The target is the bacterial ribonuclease VapC: MTVGGYLLDTNIVSELRRKRPEPKLLQWFEAVDDDQLYLSVLTTGEIRRGISRVKDPEKQKELSDWLEITLLPWLGSHLLSVDRHVADVWGNLCGIADRPLPTIDSLLAATAMAHHLALVTRNTSDFQFPELPIINPWDSNLR

The starting binder is a nanobody, numbered sequentially along its chain: DVQLVESGGGLVQPGGSLRLSCAASESEELKYKMAWYRQGPGEQRELVAVILLYDKTKYADSVKGRFTISRDNAKNMVYLLMSNLRPEDTAVYYCNRLLGEPWGQGTQVTVSS

Here is the predicted structure of the unmutated complex.
Amino acid sequence: MTVGGYLLDTNIVSELRRKRPEPKLLQWFEAVDDDQLYLSVLTTGEIRRGISRVKDPEKQKELSDWLEITLLPWLGSHLLSVDRHVADVWGNLCGIADRPLPTIDSLLAATAMAHHLALVTRNTSDFQFPELPIINPWDSNLR
Amino acid sequence: DVQLVESGGGLVQPGGSLRLSCAASESEELKYKMAWYRQGPGEQRELVAVILLYDKTKYADSVKGRFTISRDNAKNMVYLLMSNLRPEDTAVYYCNRLLGEPWGQGTQVTVSS
């Protein structure tokens, strides 16, 4: 398998923030070269949406600071937009599908495919697309 | 739970140097990607330096060339060597696992003439 890196979904980065992240995810994260890690602008949007739903203003500020001060500066230029190339991949993916695809998930899949990345997610069943490599760090057995 | 203890802070004159230390109560945390953060008076906490896989390092622009993060696996320690300190480096400094949320007490660095 020849992938150029790893696209992290929302559940991955949210889990890494926790006091006690899942040990298998942490082990995987610690073993991967940071230069191979990517995040979608869609994931930052999902994080912001979750932050906006937090009722405690102090917790909301803590999470917003984590996003803006900790997560985003660490990634640098590895924050991927939904540009025309991704949109074309996404349009084709939706066009050949049997049913309407969940929009955010299919855009995330298209981002990974357009950039030749493996998608790292807990929800592998939600991303069963042809030629999309998927990694679930929670599952140590990838058979 | 692993506890991280920051030490080495103090009062220093501008242009001076300090070495901050980060010790774990258990060695497992210090094998990870580790970071130093700081929070100045009335300011937001900010990422200062990261030590990554194979001891690759990254720094905030405000400290590049002046600060050095390092790791001593034999002593289970992570360090931040701070040189040519400026008043704006005055802050409480924290070490933590990269992207982690729980924080220790930190160590105060005060740069004042």

All structures and changes in binding described here come from computation, not experiment.

## Variant 1: K58R/L98I

In the starting binder, Lys58 in CDR2 grazed the target's Asp34 and Asp35, while Leu98 in CDR3 packed against its Trp74. Predicted affinity was higher with both mutations, making this the current lead. Ile98 kept the Trp74 contact, and Arg58 lay loosely against Asp34 and Trp74. These modest changes did not reveal which mutation helped.

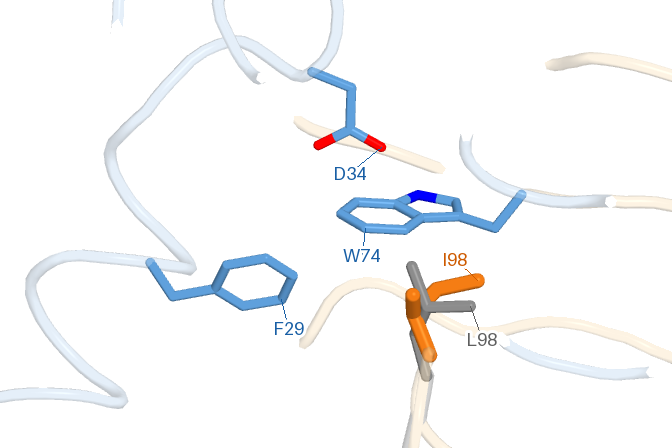
L98I beside Phe29, Asp34 and Trp74, with the old side chain gray, the new one orange and target residues blue. Here and below, any dashes link polar atoms that lie close in one sampled model; the text follows the consensus of the predictions, so the two can differ.

## Variant 2: Y32F

Tyr32 in CDR1 rested on the target's Leu26 and Glu30. Phenylalanine scored level with the current lead and was not kept. It made the same contacts, suggesting that the hydroxyl added little.

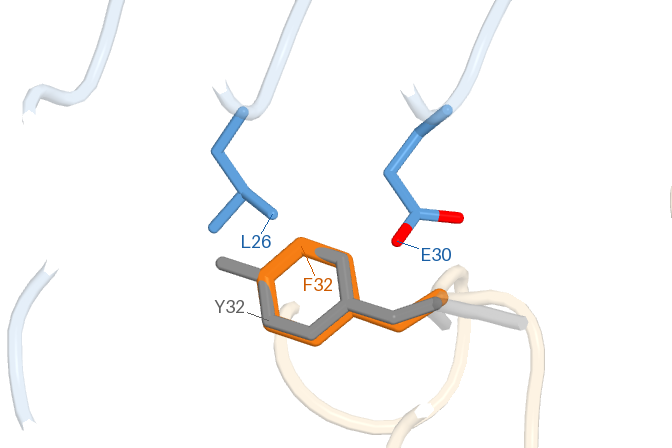
Y32F beside the target's Leu26 and Glu30.

## Variant 3: L52S/E101T

Leu52 in CDR2 packed on the target's Asp34, and Glu101 in CDR3 formed a salt bridge and a backbone hydrogen bond with its Arg17. The calculation favored this pair, which became the current lead. Ser52 made no lasting contact, while Thr101 packed on Arg17 and hydrogen-bonded to its backbone. Removing a greasy side chain from beside a carboxylate may have helped, but the mutations were not tested separately.

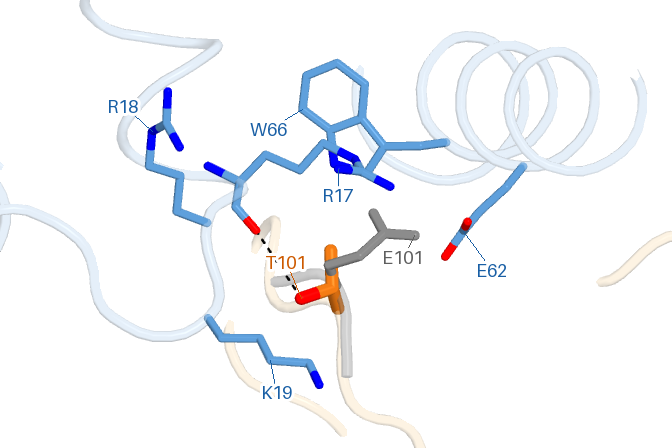
E101T with the target's Arg17, Arg18, Lys19, Glu62 and Trp66.

## Variant 4: K31Y/K33R

In CDR1, Lys31 only brushed the target's Glu30. Lys33 hydrogen-bonded to the backbone of the target's Phe29 and Val32, formed a salt bridge with Asp34, packed on Phe29, Glu30 and Asp34, and bonded to Glu30 through its own backbone. Predicted affinity was essentially unchanged, and neither mutation was retained. Tyr31 stayed peripheral. Arg33 preserved the hydrogen bonds and salt bridge and added a bridge to Glu30, so another long cation appeared able to do the job.

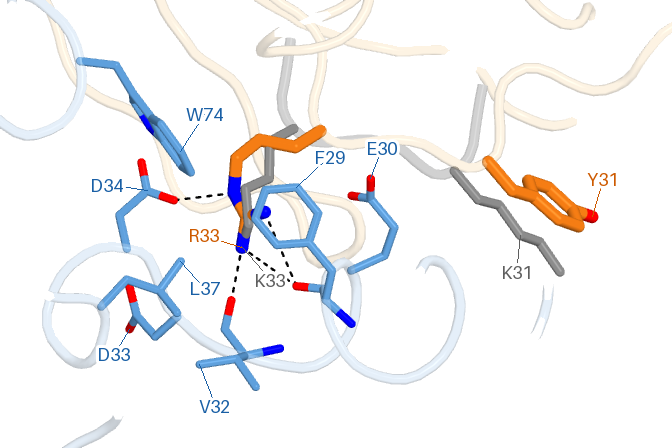
K33R and K31Y near the target's Phe29, Glu30, Val32 and Asp34.

## Variant 5: I98K

Ile98 in the current lead lay against the target's Phe29 and Trp74. The lysine variant was expected to be a much weaker binder. Lys98 still touched Trp74 and gained a salt bridge to Asp34, but lost Phe29. An exposed ion pair was probably poor compensation for hydrophobic packing against two aromatic rings.

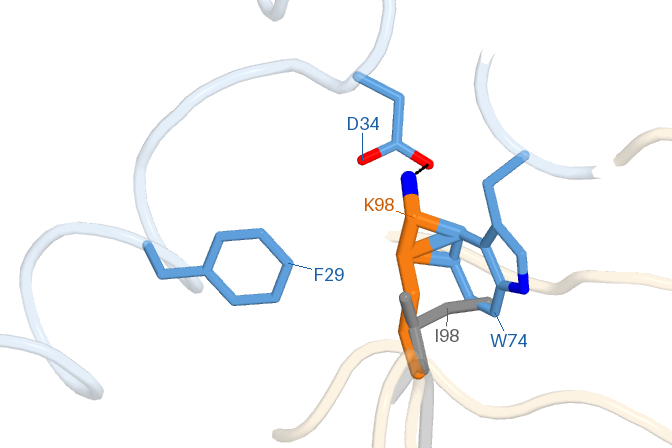
I98K with the target's Phe29, Asp34 and Trp74.

## Variant 6: K33L/T101S

Lys33 bonded to the target's Phe29, Glu30, Val32 and Asp34, and Thr101 to its Arg17. This variant scored far below the current lead. Leu33 packed on Phe29, Asp34 and Trp74 without any polar bonds, Ser101 had no stable partner, and the binder's Leu99 lost the target's Leu71 and Trp74. Either mutation could have contributed.

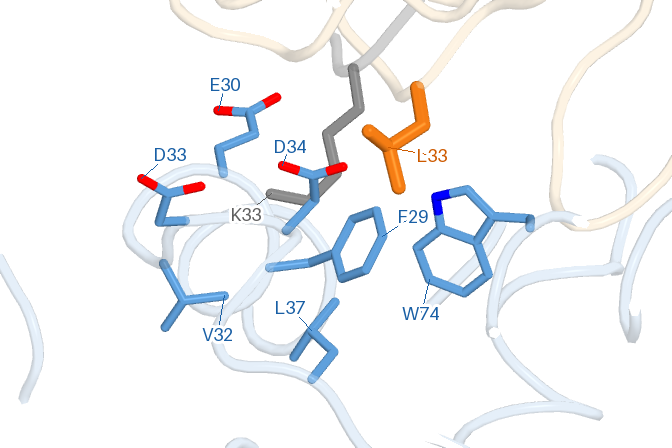
K33L near the target's Phe29, Glu30, Val32, Asp34 and Trp74.

## Variant 7: K33F

This mutation put an aromatic ring in place of the lysine that paired with the target's Asp34. The calculation strongly disfavored it. No reliable pose emerged, so the new contacts were unknown, though phenylalanine cannot supply lysine's charge or side-chain hydrogen bonds.

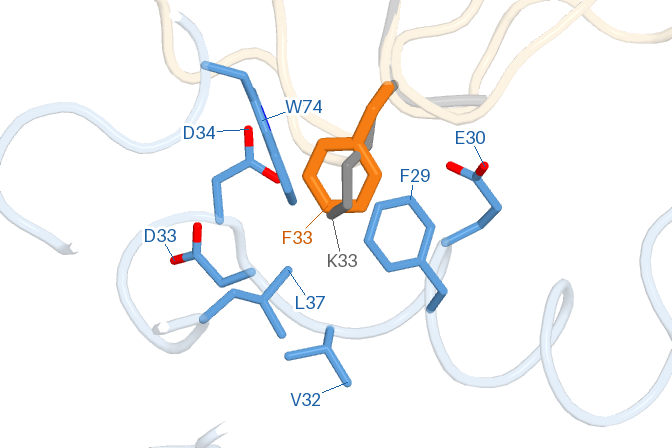
K33F laid onto the earlier design's pose, near the target's Phe29, Glu30, Val32 and Asp34.

## Variant 8: T101D

Thr101 packed on the target's Arg17 and hydrogen-bonded to its backbone. Aspartate scored about the same and was not carried forward. It traded the hydrogen bond for a salt bridge with Arg17, but also sat near the target's Glu62. Attraction and repulsion may have roughly cancelled.

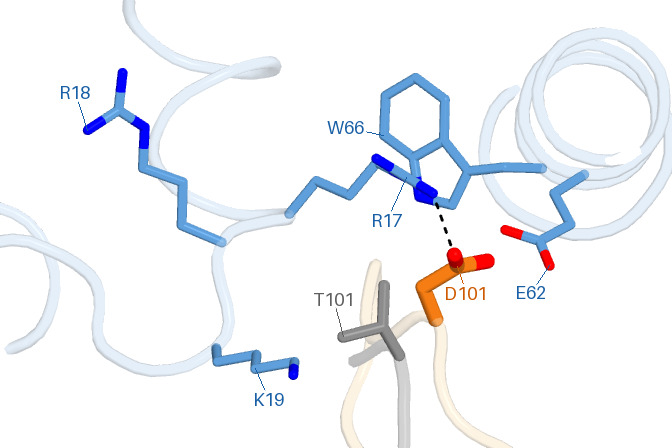
T101D with the target's Arg17, Glu62 and neighboring residues.

## Variant 9: K33Y/R97I

Lys33 engaged the target's Phe29, Glu30, Val32 and Asp34, while Arg97 in CDR3 hydrogen-bonded to the backbone of its Leu16 and Arg18 and packed on Pro21. The double mutation was computed to be highly unfavorable. The binder shifted, with Tyr33 hydrogen-bonding to Asp34 and touching Trp74, and Ile97 finding no consistent partner. Losing two sets of bonds to the target's backbone was a plausible cause, though their shares were unclear.

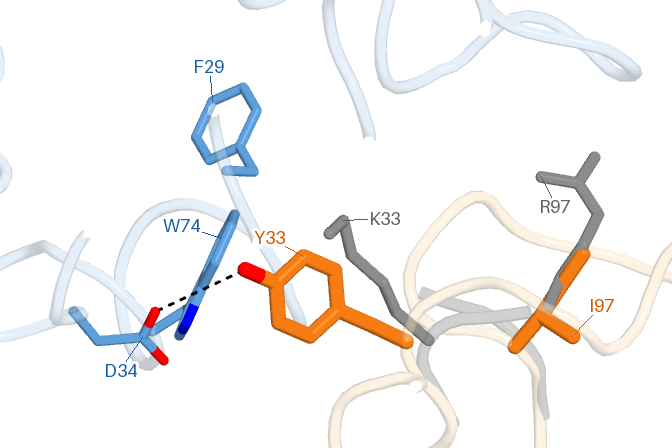
K33Y and R97I with the target's Phe29, Asp34 and Trp74, the old binder laid onto the new pose.

## Variant 10: K33F/Y54F

Tyr54 in CDR2 lightly touched the target's Ala31, close to where Lys33 bonded to its backbone and Asp34. Predicted affinity was far lower with phenylalanine at both positions. The pose was too uncertain to interpret. Since K33F alone had behaved similarly, little could be learned about Y54F.

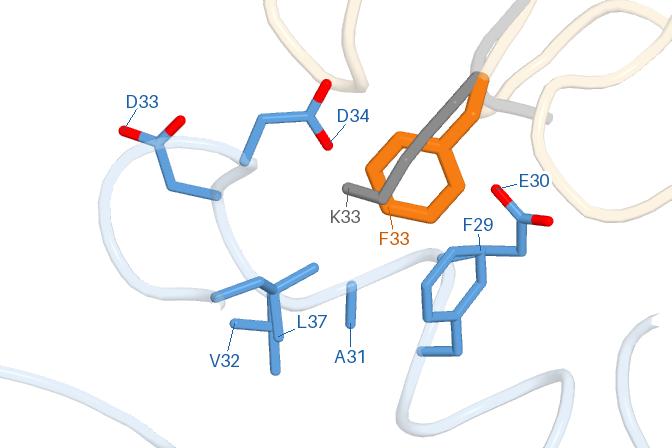
K33F laid onto the earlier design's pose, near the target's Phe29, Glu30, Ala31 and Asp34.

## Variant 11: K33V

A short, branched side chain replaced Lys33, which had reached the target's backbone at Phe29 and Val32. The variant scored far below the current lead. Val33 packed on Phe29 and Asp34 but made no polar bonds, and new contacts from the binder's Tyr54 did not compensate. Excess bulk was therefore unlikely to be the only problem with replacing this lysine.

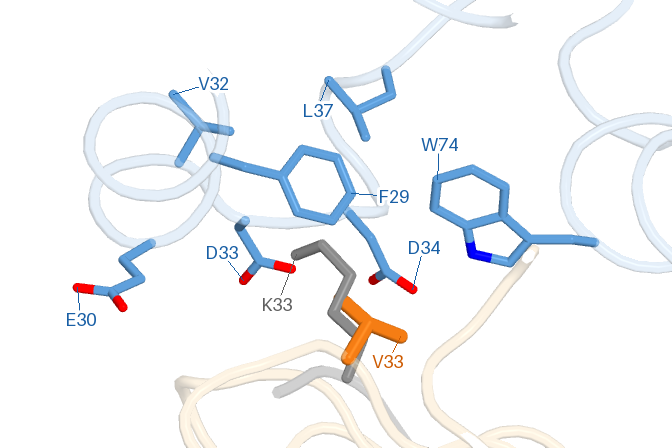
K33V near the target's Phe29, Glu30, Val32 and Asp34.

## Variant 12: L99Y

Leu99 in CDR3 nestled among the target's Leu16, Trp66, Leu71 and Trp74. Tyrosine was strongly disfavored by the calculation. It kept Leu16 and reached Phe29, but lost the other three partners. The longer, flat side chain apparently fitted this hydrophobic pocket poorly.

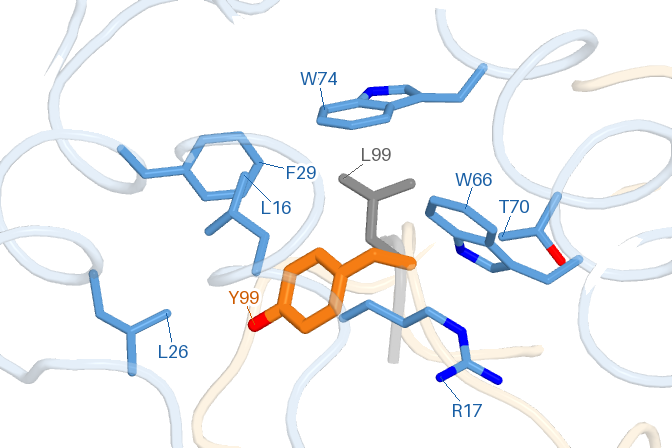
L99Y among the target's Leu16, Phe29, Trp66 and Trp74.

## Variant 13: K33Y

Tyrosine alone now replaced Lys33 and its bonds to the target's Phe29, Glu30, Val32 and Asp34. The result was expected to be a far weaker binder. The pose moved, Tyr33 touched only Trp74, and the binder's Ile98 and Leu99 lost the target's Phe29 and Leu71, respectively. K33Y thus sufficed for a large predicted loss, leaving the cost of R97I unresolved.

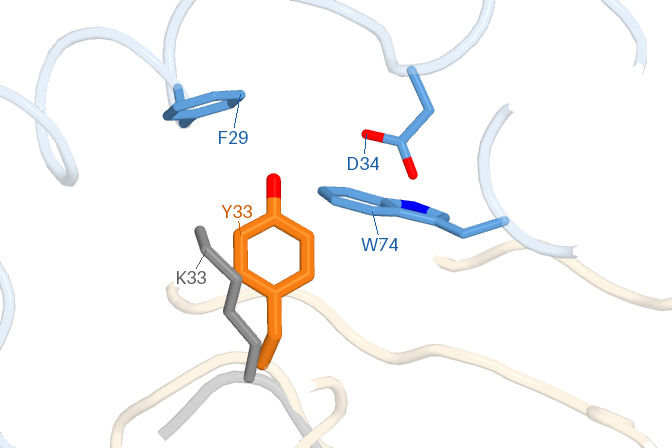
K33Y with the target's Phe29, Asp34 and Trp74, the old binder laid onto the new pose.

## Variant 14: Y32F/L99Y

Tyr32 lay on the target's Leu26 and Glu30, and Leu99 contacted its Leu16, Trp66, Leu71 and Trp74. Together the mutations were computed to be very unfavorable. Phe32 kept its contacts, while Tyr99 touched Leu16, Leu26 and Phe29 and hydrogen-bonded to Glu30. Given the single-mutation results, the loss of pocket packing at position 99 was the likely cause.

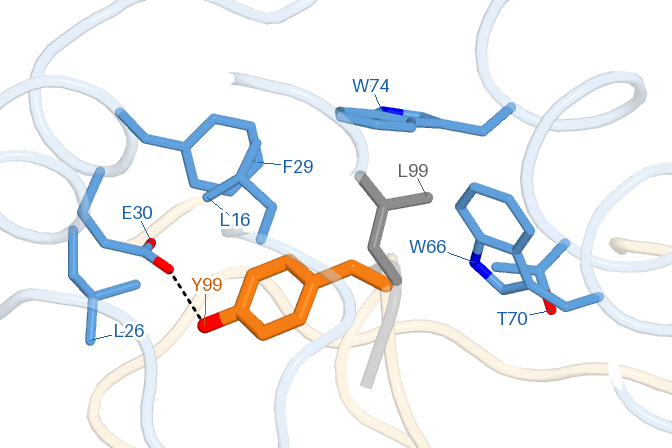
L99Y with the target's Leu16, Leu26, Phe29, Glu30, Trp66 and Trp74.

## Variant 15: K33N

A neutral amide took the place of Lys33, the partner of the target's Asp34 and nearby backbone. Predicted affinity was lower, though the drop was smaller than with valine or the aromatics. Asn33 hydrogen-bonded to and packed on Glu30 only. Its polarity may have softened the loss, but it lacked lysine's reach and charge.

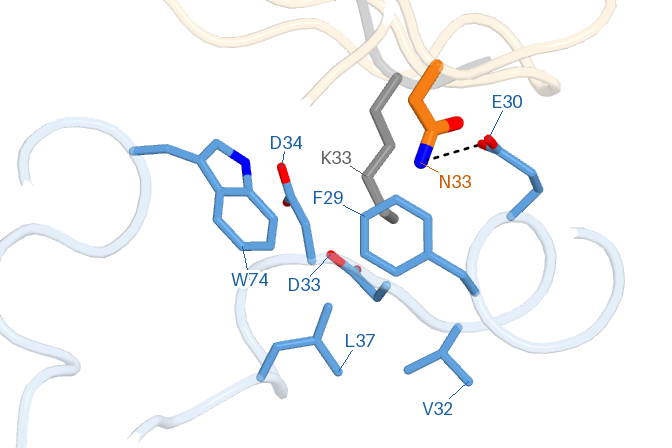
K33N near the target's Phe29, Glu30, Val32 and Asp34.

## Variant 16: K33M/L99Y

Lys33 formed the salt bridge to the target's Asp34, and Leu99 occupied the pocket beside its Trp74. This pair scored far below the current lead and gave no trustworthy pose. Methionine offers length without charge, but its effect could not be separated from that of L99Y, already costly alone.

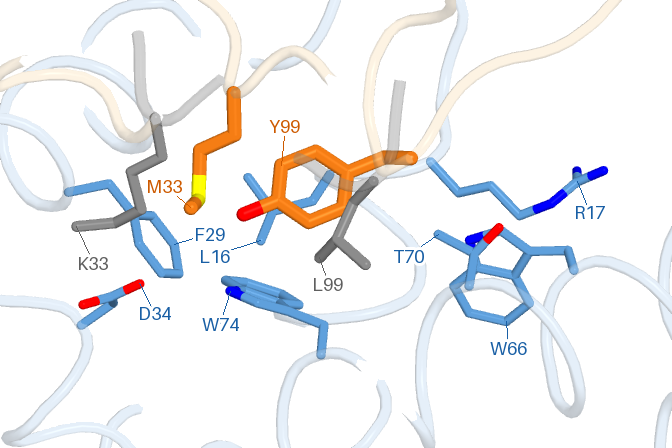
L99Y and K33M with the target's Leu16, Phe29, Asp34, Trp66 and Trp74.

## Variant 17: Y32N

The ring of Tyr32 covered the target's Leu26 and Glu30. The calculation disfavored asparagine, which made only glancing contact with both. Since phenylalanine had been tolerated, the ring's packing surface seemed to be what mattered.

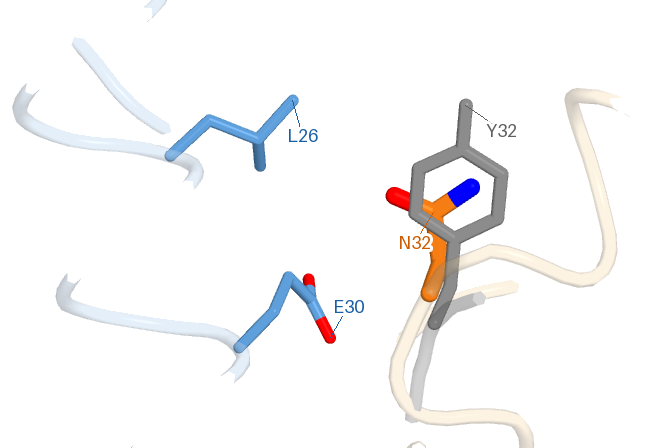
Y32N beside the target's Leu26 and Glu30.

## Variant 18: G100Y

Gly100 in CDR3 had no persistent contact with the target. The tyrosine variant was expected to be a stronger binder and became the current lead. Tyr100 packed on the target's Arg18 and Lys19. The binder's Asp1 also gained a salt bridge to Lys19, Arg97 a hydrogen bond to that residue's backbone, and Thr101 a contact with the target's Glu62. The ring probably added useful surface against the long basic side chains.

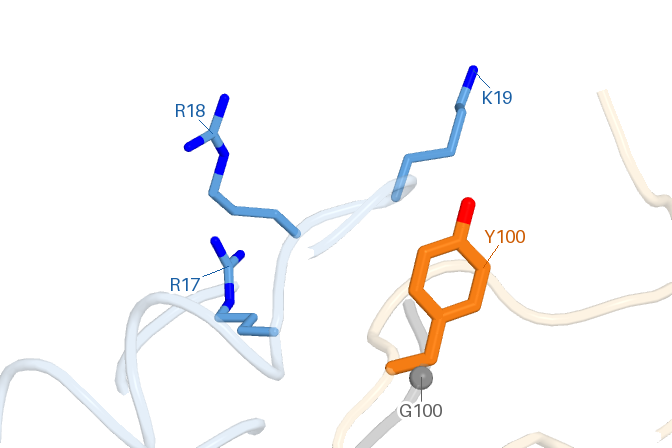
G100Y beside the target's Arg17, Arg18 and Lys19.

## The final design

The best design carried L52S/K58R/L98I/G100Y/E101T. Its predicted affinity was far higher than that of the starting binder, and its interface was modelled with confidence.

Final sequence: DVQLVESGGGLVQPGGSLRLSCAASESEELKYKMAWYRQGPGEQRELVAVISLYDKTRYADSVKGRFTISRDNAKNMVYLLMSNLRPEDTAVYYCNRILYTPWGQGTQVTVSS

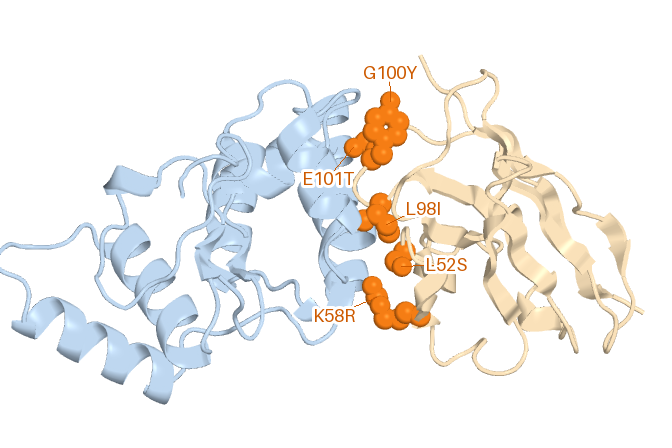
The final complex, with the target pale blue, the binder pale orange and the mutated side chains as orange spheres.

## What the predictions favor

The predictions favor a long cation at binder position 33, able to reach both the target's Asp34 and the backbone of Phe29 and Val32. Lysine served, arginine appeared comparable, and every variant with an uncharged replacement scored lower. Binder positions 98 and 99 suit aliphatic side chains, with isoleucine against the target's Phe29 and Trp74, and leucine among its Leu16, Leu71 and Trp74. Aromatic rings suit binder position 32, over the target's Leu26 and Glu30, and position 100, against its Arg18 and Lys19.

In the final model, the binder's Lys56 and Arg58 paired with the target's acidic stretch from Asp33 to Asp35, and its Arg97 bonded to the backbone of the target's Arg18 and Lys19, though their individual contributions were not established. Binder position 101 accepted threonine or aspartate.

The calculations argue against removing the charge at position 33, placing lysine at 98 or tyrosine at 99, and replacing the ring at 32 with a small polar group. At positions 98 and 99, a new salt bridge or hydrogen bond did not make up for lost hydrophobic packing.